# Side-chain swaps in a minibinder for an archaeal manganese transport regulator

The starting design was an 80-residue minibinder modelled against the manganese transport regulator of Hadesarchaea archaeon DG-33-1, or possibly one domain of that protein. All structures and all effects of sequence changes described here came from computer prediction, with nothing measured.

Target sequence: MPSVSVDEYLEALWVILMEKGQAAKIKLVAKELHIAPPSVVQMFGKMKSLGLVEYDKRGGAELTRMGKKRAKQLVRNHRLMEKLLVDVVGVKIDEIERPACGAEHHLSLEVADAICTFLKHPRKCPHGNPIPKGKCCMGK

Starting design: DDDDDDDEEEKIEEAERAIARLIKQYPRIKRAEKMLAKKFPGNKKAWRQFLKAMKYIKKYLKNQLRRKMKKLKKLKKKRR

Predicted starting complex, target first:
Amino acid sequence: MPSVSVDEYLEALWVILMEKGQAAKIKLVAKELHIAPPSVVQMFGKMKSLGLVEYDKRGGAELTRMGKKRAKQLVRNHRLMEKLLVDVVGVKIDEIERPACGAEHHLSLEVADAICTFLKHPRKCPHGNPIPKGKCCMGK
Amino acid sequence: DDDDDDDEEEKIEEAERAIARLIKQYPRIKRAEKMLAKKFPGNKKAWRQFLKAMKYIKKYLKNQLRRKMKKLKKLKKKRR
């Protein structure tokens, strides 16, 4: 149960820091996740102890090398699952978030690469967001 | 009166399209699972976890279908 909560934070941090280029300050993260700011402070402390973020109360959070690796995989898994749901299964875009989130936690790198290859290496999810590349995308 | 009837008929048509879409989704999921299984002989643990994810999606879609069918039945009762 707690690891799912960490995963949602990692995904949010990836979007804020890596895609939007914004500082991951407490209020912004709380707004993005629809939670209270004290909860964000508590979780950033936990994530720092897990080696996933560097956290300073004044500057907000930054992803460590390990945090970036995990966040990238989670975002990729989510967006690949969204693409599969829309393109192959035919689920409407406004209905894909919950099933994609539920499914993404079960995807290894190997399975994600297989899905990616099956979908012919899509570059963007149904919402227009970039799908991080995996090993399968960099080969010939 | 005529405007109300048009609004209700439009809602019925939307519900019918949603149901048709949901019905088509099951065989598409099964086909995707079959094709991916052929390409994925490697990690049995990861494969089992993927199948659990697909089972979750199938259950989610089944529940959505049930809800849409109830909504359609209710809408058709209002039309009468």
């Amino acid at each position: 149960m707690p690891s799912v909560s960490v995963d949602e934070y990692l995904e949010a941090l990836w979007v804020i820091l890596m895609e939007k280029g914004q500082a991951a300050k407490i209020k912004l993260v709380a707004k993005e996740l629809h939670i209270a700011p004290p909860s964000v402070v508590q979780m950033f402390g936990k994530m720092k102890s897990l080696g996933l973020v560097e956290y300073d109360k004044r500057g907000g959070a930054e992803l460590t090398r390990m945090g970036k690796k995990r966040a990238k995989q989670l975002v990729r898994n989510h967006r690949l699952m969204e693409k599969l749901l829309v393109d192959v299964v035919g689920v409407k875009i406004d209905e894909i978030e919950r099933p994609a989130c539920g499914a993404e936690h079960h995807l290894s790198l190997e399975v994600a690469d297989a899905i990616c290859t099956f979908l012919k290496h899509p570059r963007k999810c149904p919402h227009g967001n970039p799908i991080p590349k995996g090993k399968c995308c960099m080969g010939k | 009166d005529d405007d109300d009837d048009d609004d209700e008929e439009e809602k019925i048509e939307e519900a019918e399209r949603a149901i048709a879409r949901l019905i088509k989704q099951y065989p598409r999921i099964k086909r995707a699972e079959k094709m991916l299984a052929k390409k994925f002989p490697g990690n049995k643990k990861a494969w089992r976890q993927f199948l659990k994810a697909m089972k979750y999606i199938k259950k989610y879609l089944k529940n959505q279908l049930r809800r849409k069918m109830k909504k359609l039945k209710k809408l058709k009762k209002k039309r009468r």

The binder lay against the target with two helices joined by a loop. Its first helix placed Arg21, Gln25, Arg28 and Ile29 along target residues Val89 to Lys92, and Met35 and Leu36 against target Phe118. The loop rested near target Glu110, Val111 and Ala114. From the second helix, Phe50 met target Val111 and Ile115, Ile57 met target Met81, Leu85 and Ala103, and Ala53, Tyr56 and Tyr60 followed the target helix from His106 back to Arg98.

Each mutant carried swaps in the binder and was compared with the incumbent, the best design up to that point. The starting design was the first incumbent.

1. Gln25 to Arg was disfavored by the calculation. In the first helix, the glutamine had lain against target Val89, Gly90 and Val91 and hydrogen-bonded to the Gly90 backbone. The mutant could not be placed reliably, perhaps because the longer, charged arginine fitted poorly where a helix of the target turns into a loop.

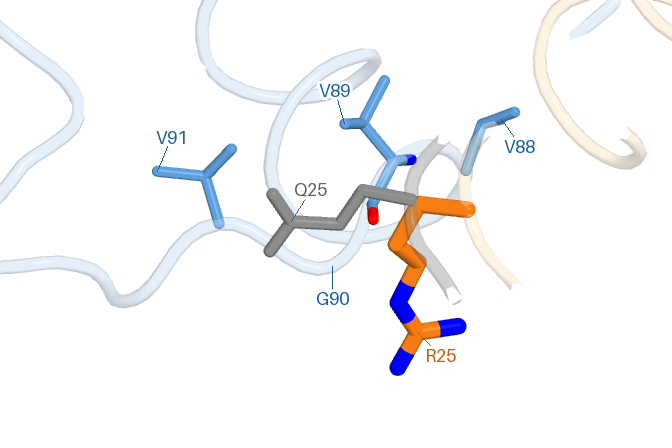
Gln25 to Arg beside target Val88 to Val91, with the old side chain gray, the new one orange and target residues blue. These views use one predicted model apiece and draw its polar contacts as dashes; the text counts only contacts that most of the models share.

2. Ile29 to Phe with Tyr56 to Thr left predicted binding about level. Phenylalanine kept the hydrophobic contact with target Val89, while threonine, in the second helix, held target Gly102 and traded Pro99 for Ala103. Binder Tyr60 gained a hydrogen bond to the target Glu95 backbone, and binder Phe50 lost target Ile115. These shifts may have balanced, and the incumbent stayed.

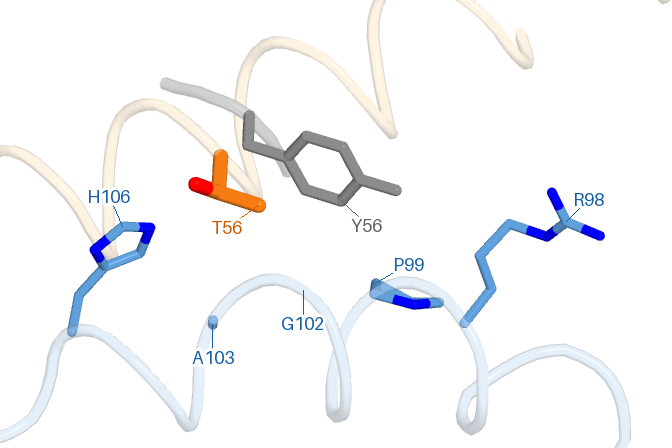
Tyr56 to Thr near target Arg98, Pro99, Gly102, Ala103 and His106.

3. Leu61 to Val made no real difference to the calculation. This second-helix leucine had only grazed target Val89, and the shorter valine made no lasting contact, so there was probably little to lose. Binder Tyr60 again bonded to the target Glu95 backbone, without evident benefit.

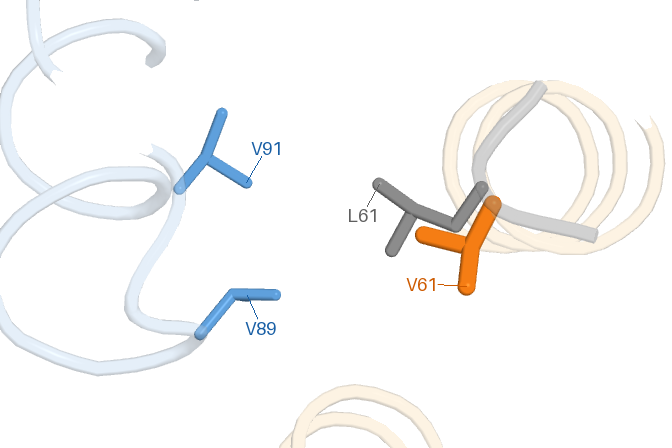
Leu61 to Val with target Val89 and Val91.

4. Arg28 to Trp with Ala46 to Thr was predicted to destabilize the complex severely. The arginine had rested on target Val89, and the alanine, early in the second helix, had brushed target Val111. No trustworthy arrangement emerged. Either the rigid indole or the branched threonine could have caused crowding.

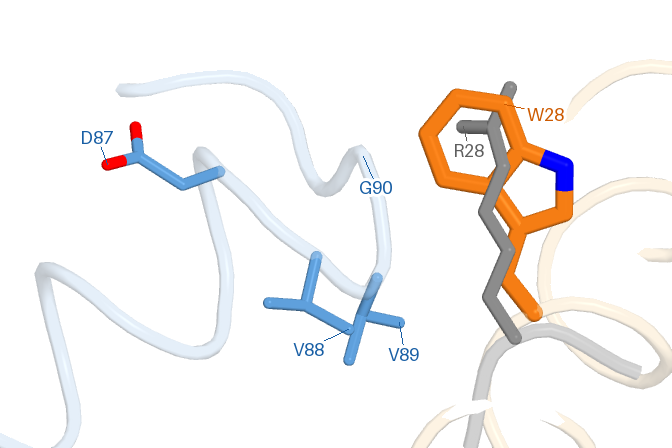
Arg28 to Trp beside target Asp87, Val88, Val89 and Gly90.

5. Arg28 to Ile with Gly42 to Gln was strongly disfavored, and its position on the target was uncertain. Isoleucine lacks the reach and polar tip of the arginine that had lain on target Val89. Gly42 had no regular target contact, but glycine permits unusual backbone angles, so replacing it might have strained the binder's loop. The two effects could not be separated.

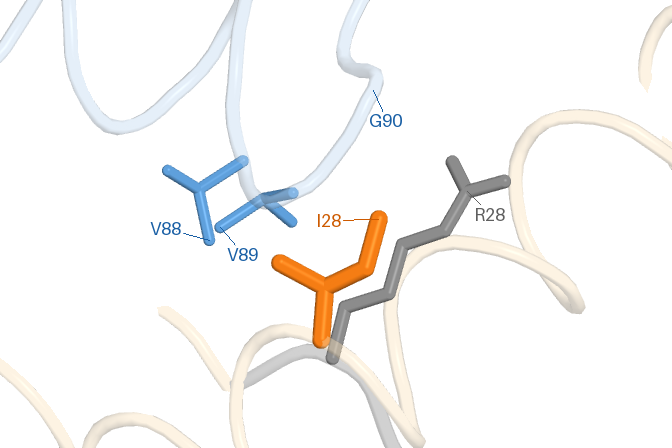
Arg28 to Ile near target Val88, Val89 and Gly90, with the mutant laid onto the earlier design's pose.

6. Arg21 to Tyr was predicted to diminish binding. Tyrosine kept this first-helix position against target Lys92 and added hydrogen bonds to the backbone of target Gly90 and Lys92. Binder Gln25, one turn along, lost its contact with target Val91, so the new bonds may have come at a neighbor's expense.

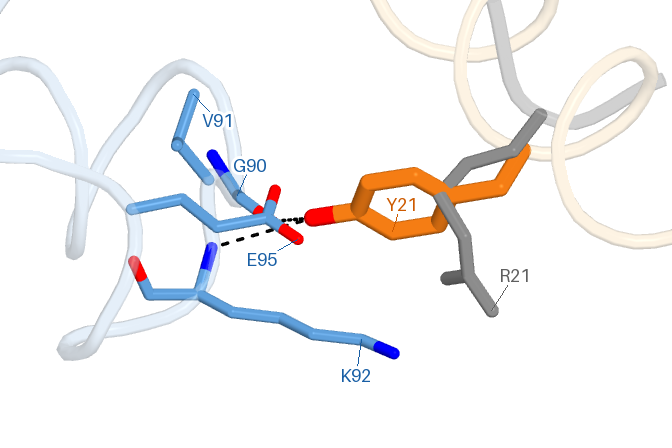
Arg21 to Tyr with target Gly90, Val91, Lys92 and Glu95, the old binder laid onto the new pose.

7. Leu36 to Phe was neither favored nor disfavored. Late in the first helix, the side chain moved from target Phe118 to Ala114 and Ile115, while binder Phe40 lost target Val111. The ring seemed to rearrange the hydrophobic contacts without improving them, and the starting design remained the incumbent.

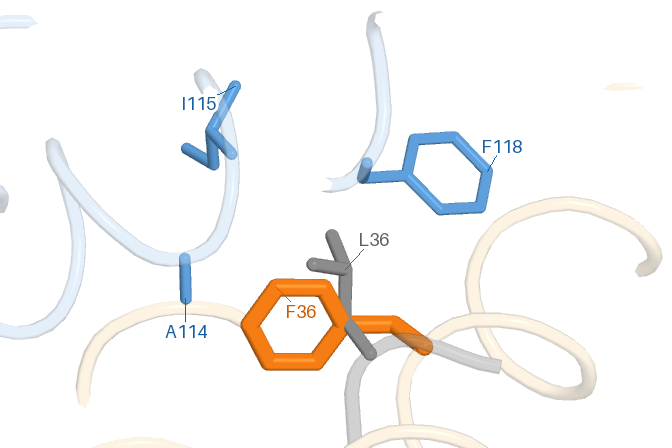
Leu36 to Phe among target Ala114, Ile115 and Phe118.

8. Phe50 to Leu with Tyr60 to Trp was predicted to boost binding greatly, and this mutant became the incumbent. Leucine kept target Val111 but gave up Ile115. Tryptophan kept target Pro99 and exchanged Arg98 for Val91 and Glu95. Its broad ring plausibly bridged the target's loop and adjoining helix, while the smaller leucine may have let the binder settle more easily. Neither swap was tested alone, so the gain belonged to the pair.

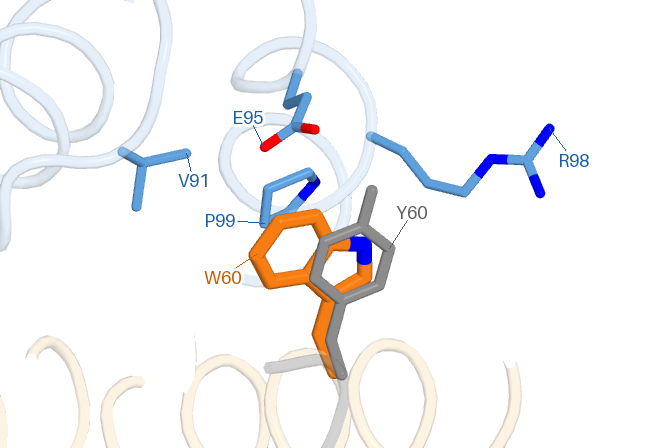
Tyr60 to Trp with target Val91, Glu95, Arg98 and Pro99.

9. Gln25 to Asn with Ile29 to Asn was heavily disfavored against the new incumbent. Both original residues had touched target Val89, and the glutamine had also bonded to the Gly90 backbone. The mutant found no dependable placement. Two short, polar side chains were probably a poor cover for the valine.

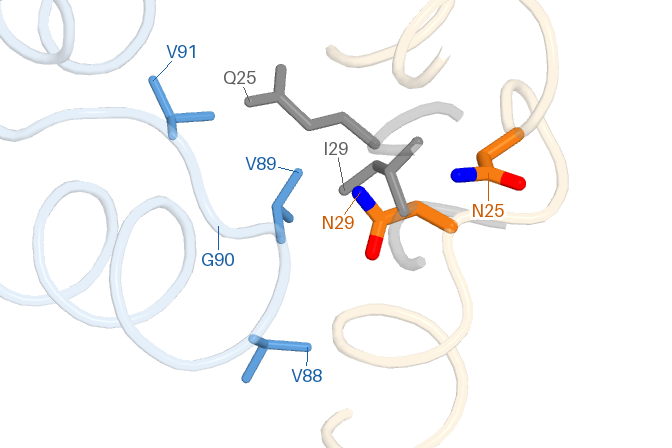
Gln25 to Asn and Ile29 to Asn near target Val88 to Val91, with the mutant laid onto the earlier design's pose.

10. Leu36 to Tyr with Gln49 to Thr was predicted to destabilize the complex sharply, leaving its geometry in doubt. In the incumbent, the leucine met target Ile115 and Phe118, and the second-helix glutamine hydrogen-bonded to target Ser108. Burying a tyrosine hydroxyl among hydrophobic groups could have been costly, as could a branched threonine beside the target loop.

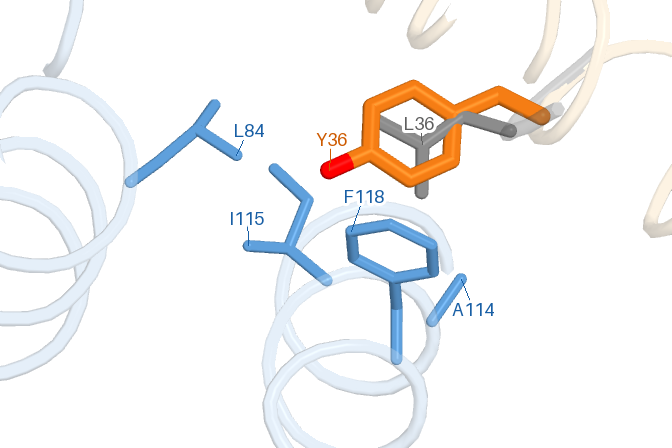
Leu36 to Tyr among target Leu84, Ala114, Ile115 and Phe118.

11. Arg21 to Asn with Ala32 to Glu greatly diminished predicted binding, and no convincing complex formed in the model. Removing the arginine ended a like-charge pairing with target Lys92, but also took away the long side chain that had lain against it. The first-helix alanine had just reached target Val88, so glutamate may have pushed a charge toward a nonpolar surface.

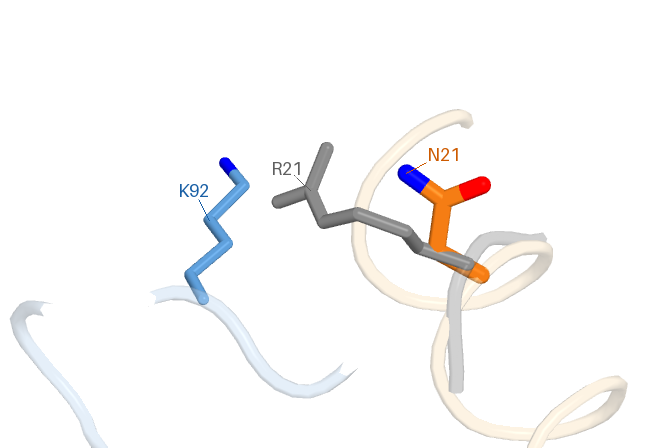
Arg21 to Asn beside target Lys92.

12. Phe40 to Tyr was disfavored. The loop residue retained target Glu110, Val111 and Ala114 and added a hydrogen bond to the Glu110 backbone. Binder Ala32 also reached target Phe118, and binder Leu36 reached target Ala114. The contacts did not explain the outcome, a reminder that adding them need not improve a design.

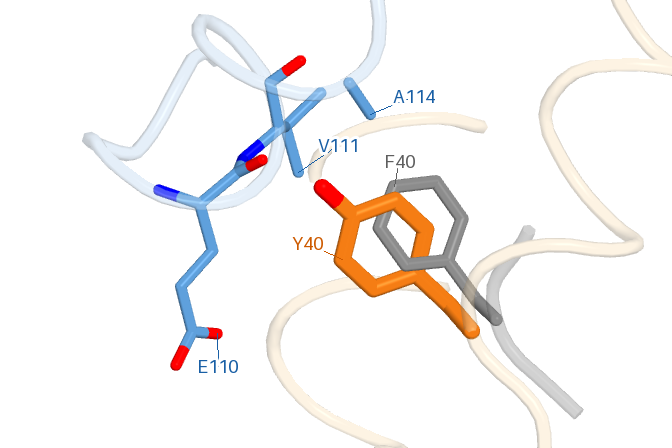
Phe40 to Tyr with target Glu110, Val111 and Ala114.

13. Gln25 to Ile with Met35 to Phe was predicted to weaken the complex substantially. Isoleucine touched only target Val89, losing Gly90, Val91 and the backbone hydrogen bond, which its side chain cannot make. Phenylalanine met target Phe118 as methionine had. The contacts pointed to position 25, although the pairing left that unproven.

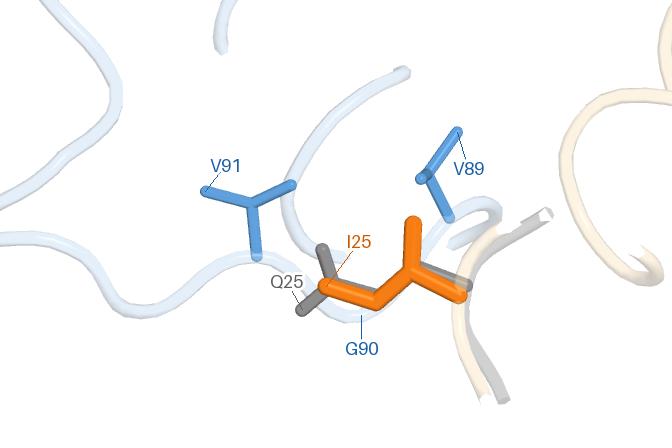
Gln25 to Ile beside target Val89, Gly90 and Val91.

14. Gln25 to Asn, on its own, was strongly disfavored. Asparagine still touched target Val89 and Gly90, but lost Val91 and the bond to the Gly90 backbone. Binder Arg28 also lost the hydrogen bond it made in the incumbent to the target Val89 backbone. The same amide on a chain one carbon shorter apparently could not reach, suggesting that length mattered as well as chemistry.

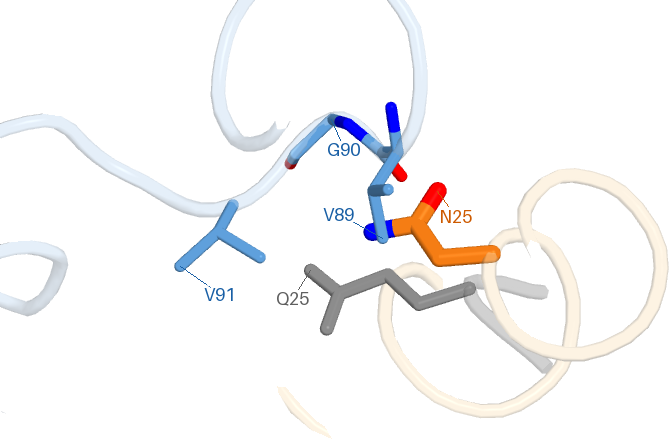
Gln25 to Asn beside target Val89, Gly90 and Val91.

15. Gln49 to Ser was predicted to stabilize the complex. Glutamine had hydrogen-bonded to target Ser108, whereas serine bonded to the backbone of both His106 and Ser108. A small hydroxyl side chain may have suited this close approach, with less flexibility to lose on binding. The swap was carried forward, joining Leu50 and Trp60 in the incumbent.

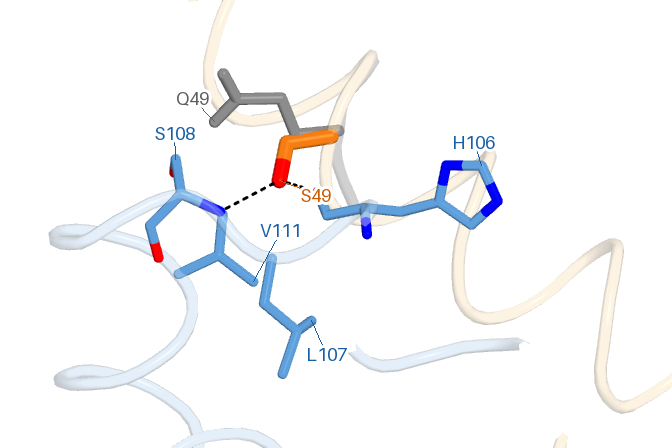
Gln49 to Ser with target His106, Leu107, Ser108 and Val111.

16. Arg28 to Gln with Trp47 to Ile left the predicted stability essentially unchanged. Glutamine gave up the arginine's contact and backbone hydrogen bond with target Val89, only skimming Val88 and Val89. Position 47, in the second helix, stayed clear of the target with either residue. The arginine's bond therefore seemed dispensable in this setting, though the swaps were not kept.

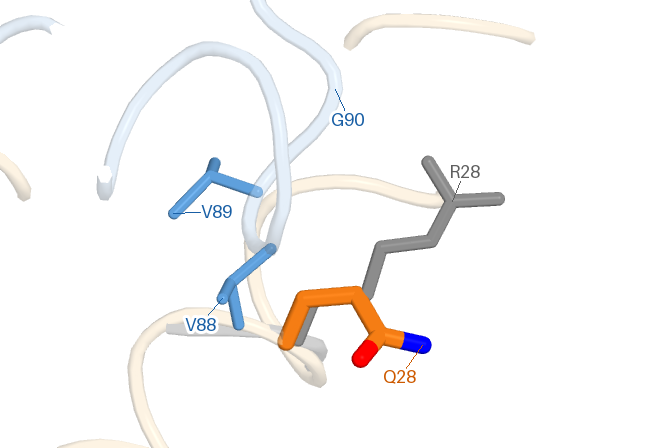
Arg28 to Gln near target Val88, Val89 and Gly90.

17. Arg28 to Gln with Ile29 to Asn was predicted to diminish binding drastically, and the binder could not be located with confidence. Both replaced residues had covered target Val89. Since Gln28 was tolerated in the previous mutant, the likelier cause was losing the hydrophobic side chain at 29, perhaps compounded by thinning both contacts at once.

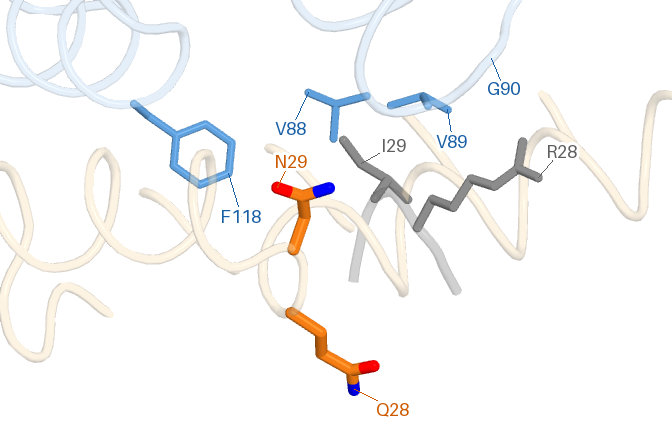
Arg28 to Gln and Ile29 to Asn with target Val88, Val89, Gly90 and Phe118, the mutant laid onto the earlier design's pose.

18. Gln25 to Asn with Lys68 to Tyr was disfavored by the calculation. Asparagine retained only target Val89 and again missed the Gly90 backbone. Farther along the second helix, where lysine had made no consistent contact, tyrosine hydrogen-bonded to target Glu95. That bond may have softened the loss at position 25, but did not make up for it.

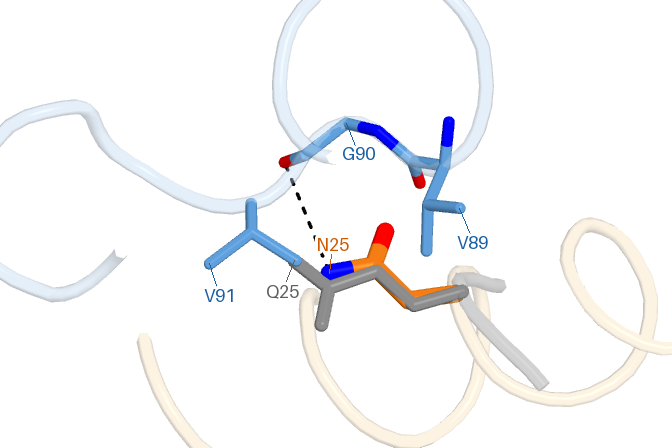
Gln25 to Asn near target Val89, Gly90 and Val91.

19. Gln25 to Asn with Tyr56 to Phe was predicted to destabilize the complex by a wide margin. Phenylalanine preserved the tyrosine's contacts with target Pro99, Gly102 and Ala103. Asparagine made only glancing contact with target Val89, Gly90 and Val91, without the hydrogen bond. Given its large effect alone, the asparagine probably accounted for much of the decline.

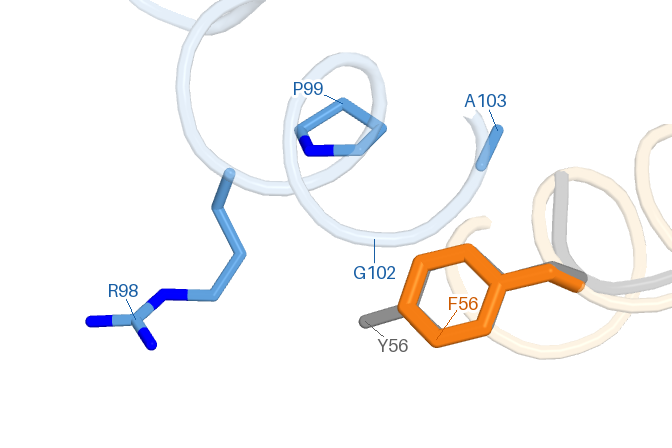
Tyr56 to Phe with target Arg98, Pro99, Gly102 and Ala103.

The best design overall was mutant 15, which carried Gln49 to Ser, Phe50 to Leu and Tyr60 to Trp. The calculation favored it strongly over the start and modelled its interface with confidence.

Final design: DDDDDDDEEEKIEEAERAIARLIKQYPRIKRAEKMLAKKFPGNKKAWRSLLKAMKYIKKWLKNQLRRKMKKLKKLKKKRR

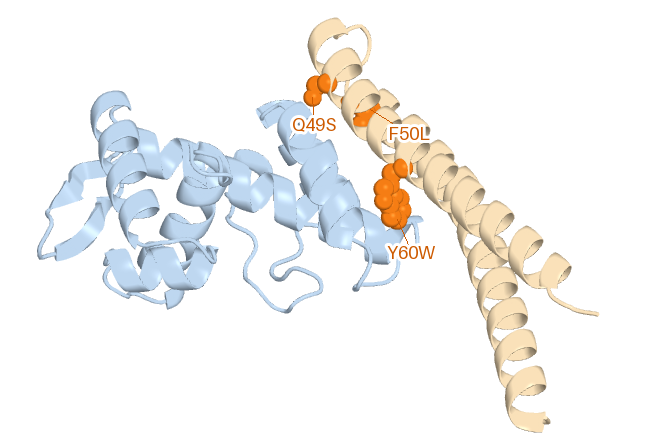
The whole final complex, with the target pale blue, the binder pale orange and side chains that differ from the start as orange spheres.

Around target Val89 to Val91, the predictions favored a binder with glutamine at 25, a neutral side chain of the right length to bond to the Gly90 backbone, and a hydrophobic residue at 29 to cover Val89. Every mutant with Arg, Asn or Ile at 25, or Asn at 29, was disfavored. Position 28 accepted a flexible, polar Arg or Gln, whereas Trp and Ile appeared only in disfavored pairs. Arg21 was preferred to tyrosine despite lying near target Lys92, and in the final model it formed a salt bridge with target Glu95.

Over target Val111, Ala114, Ile115 and Phe118, the predictions favored nonpolar side chains, supplied by binder Met35, Leu36, Phe40 and Leu50. Phenylalanine was tolerated at 36, but tyrosine was disfavored at 40 and, alongside another swap, at 36.

Along the second helix, the predictions favored a small serine at 49 for the target His106 and Ser108 backbone, and Leu50 together with a broad Trp60 spanning target Val91, Glu95 and Pro99. Position 56 accepted threonine in one pairing, while Ile57 sat against target Met81, Leu85 and Ala103 and was never varied. Overall, the calculation favored hydrophobic cover with a few well-fitted backbone hydrogen bonds, and the main thing to avoid was disturbing the contacts around target Val89 and Gly90, even for a new bond elsewhere.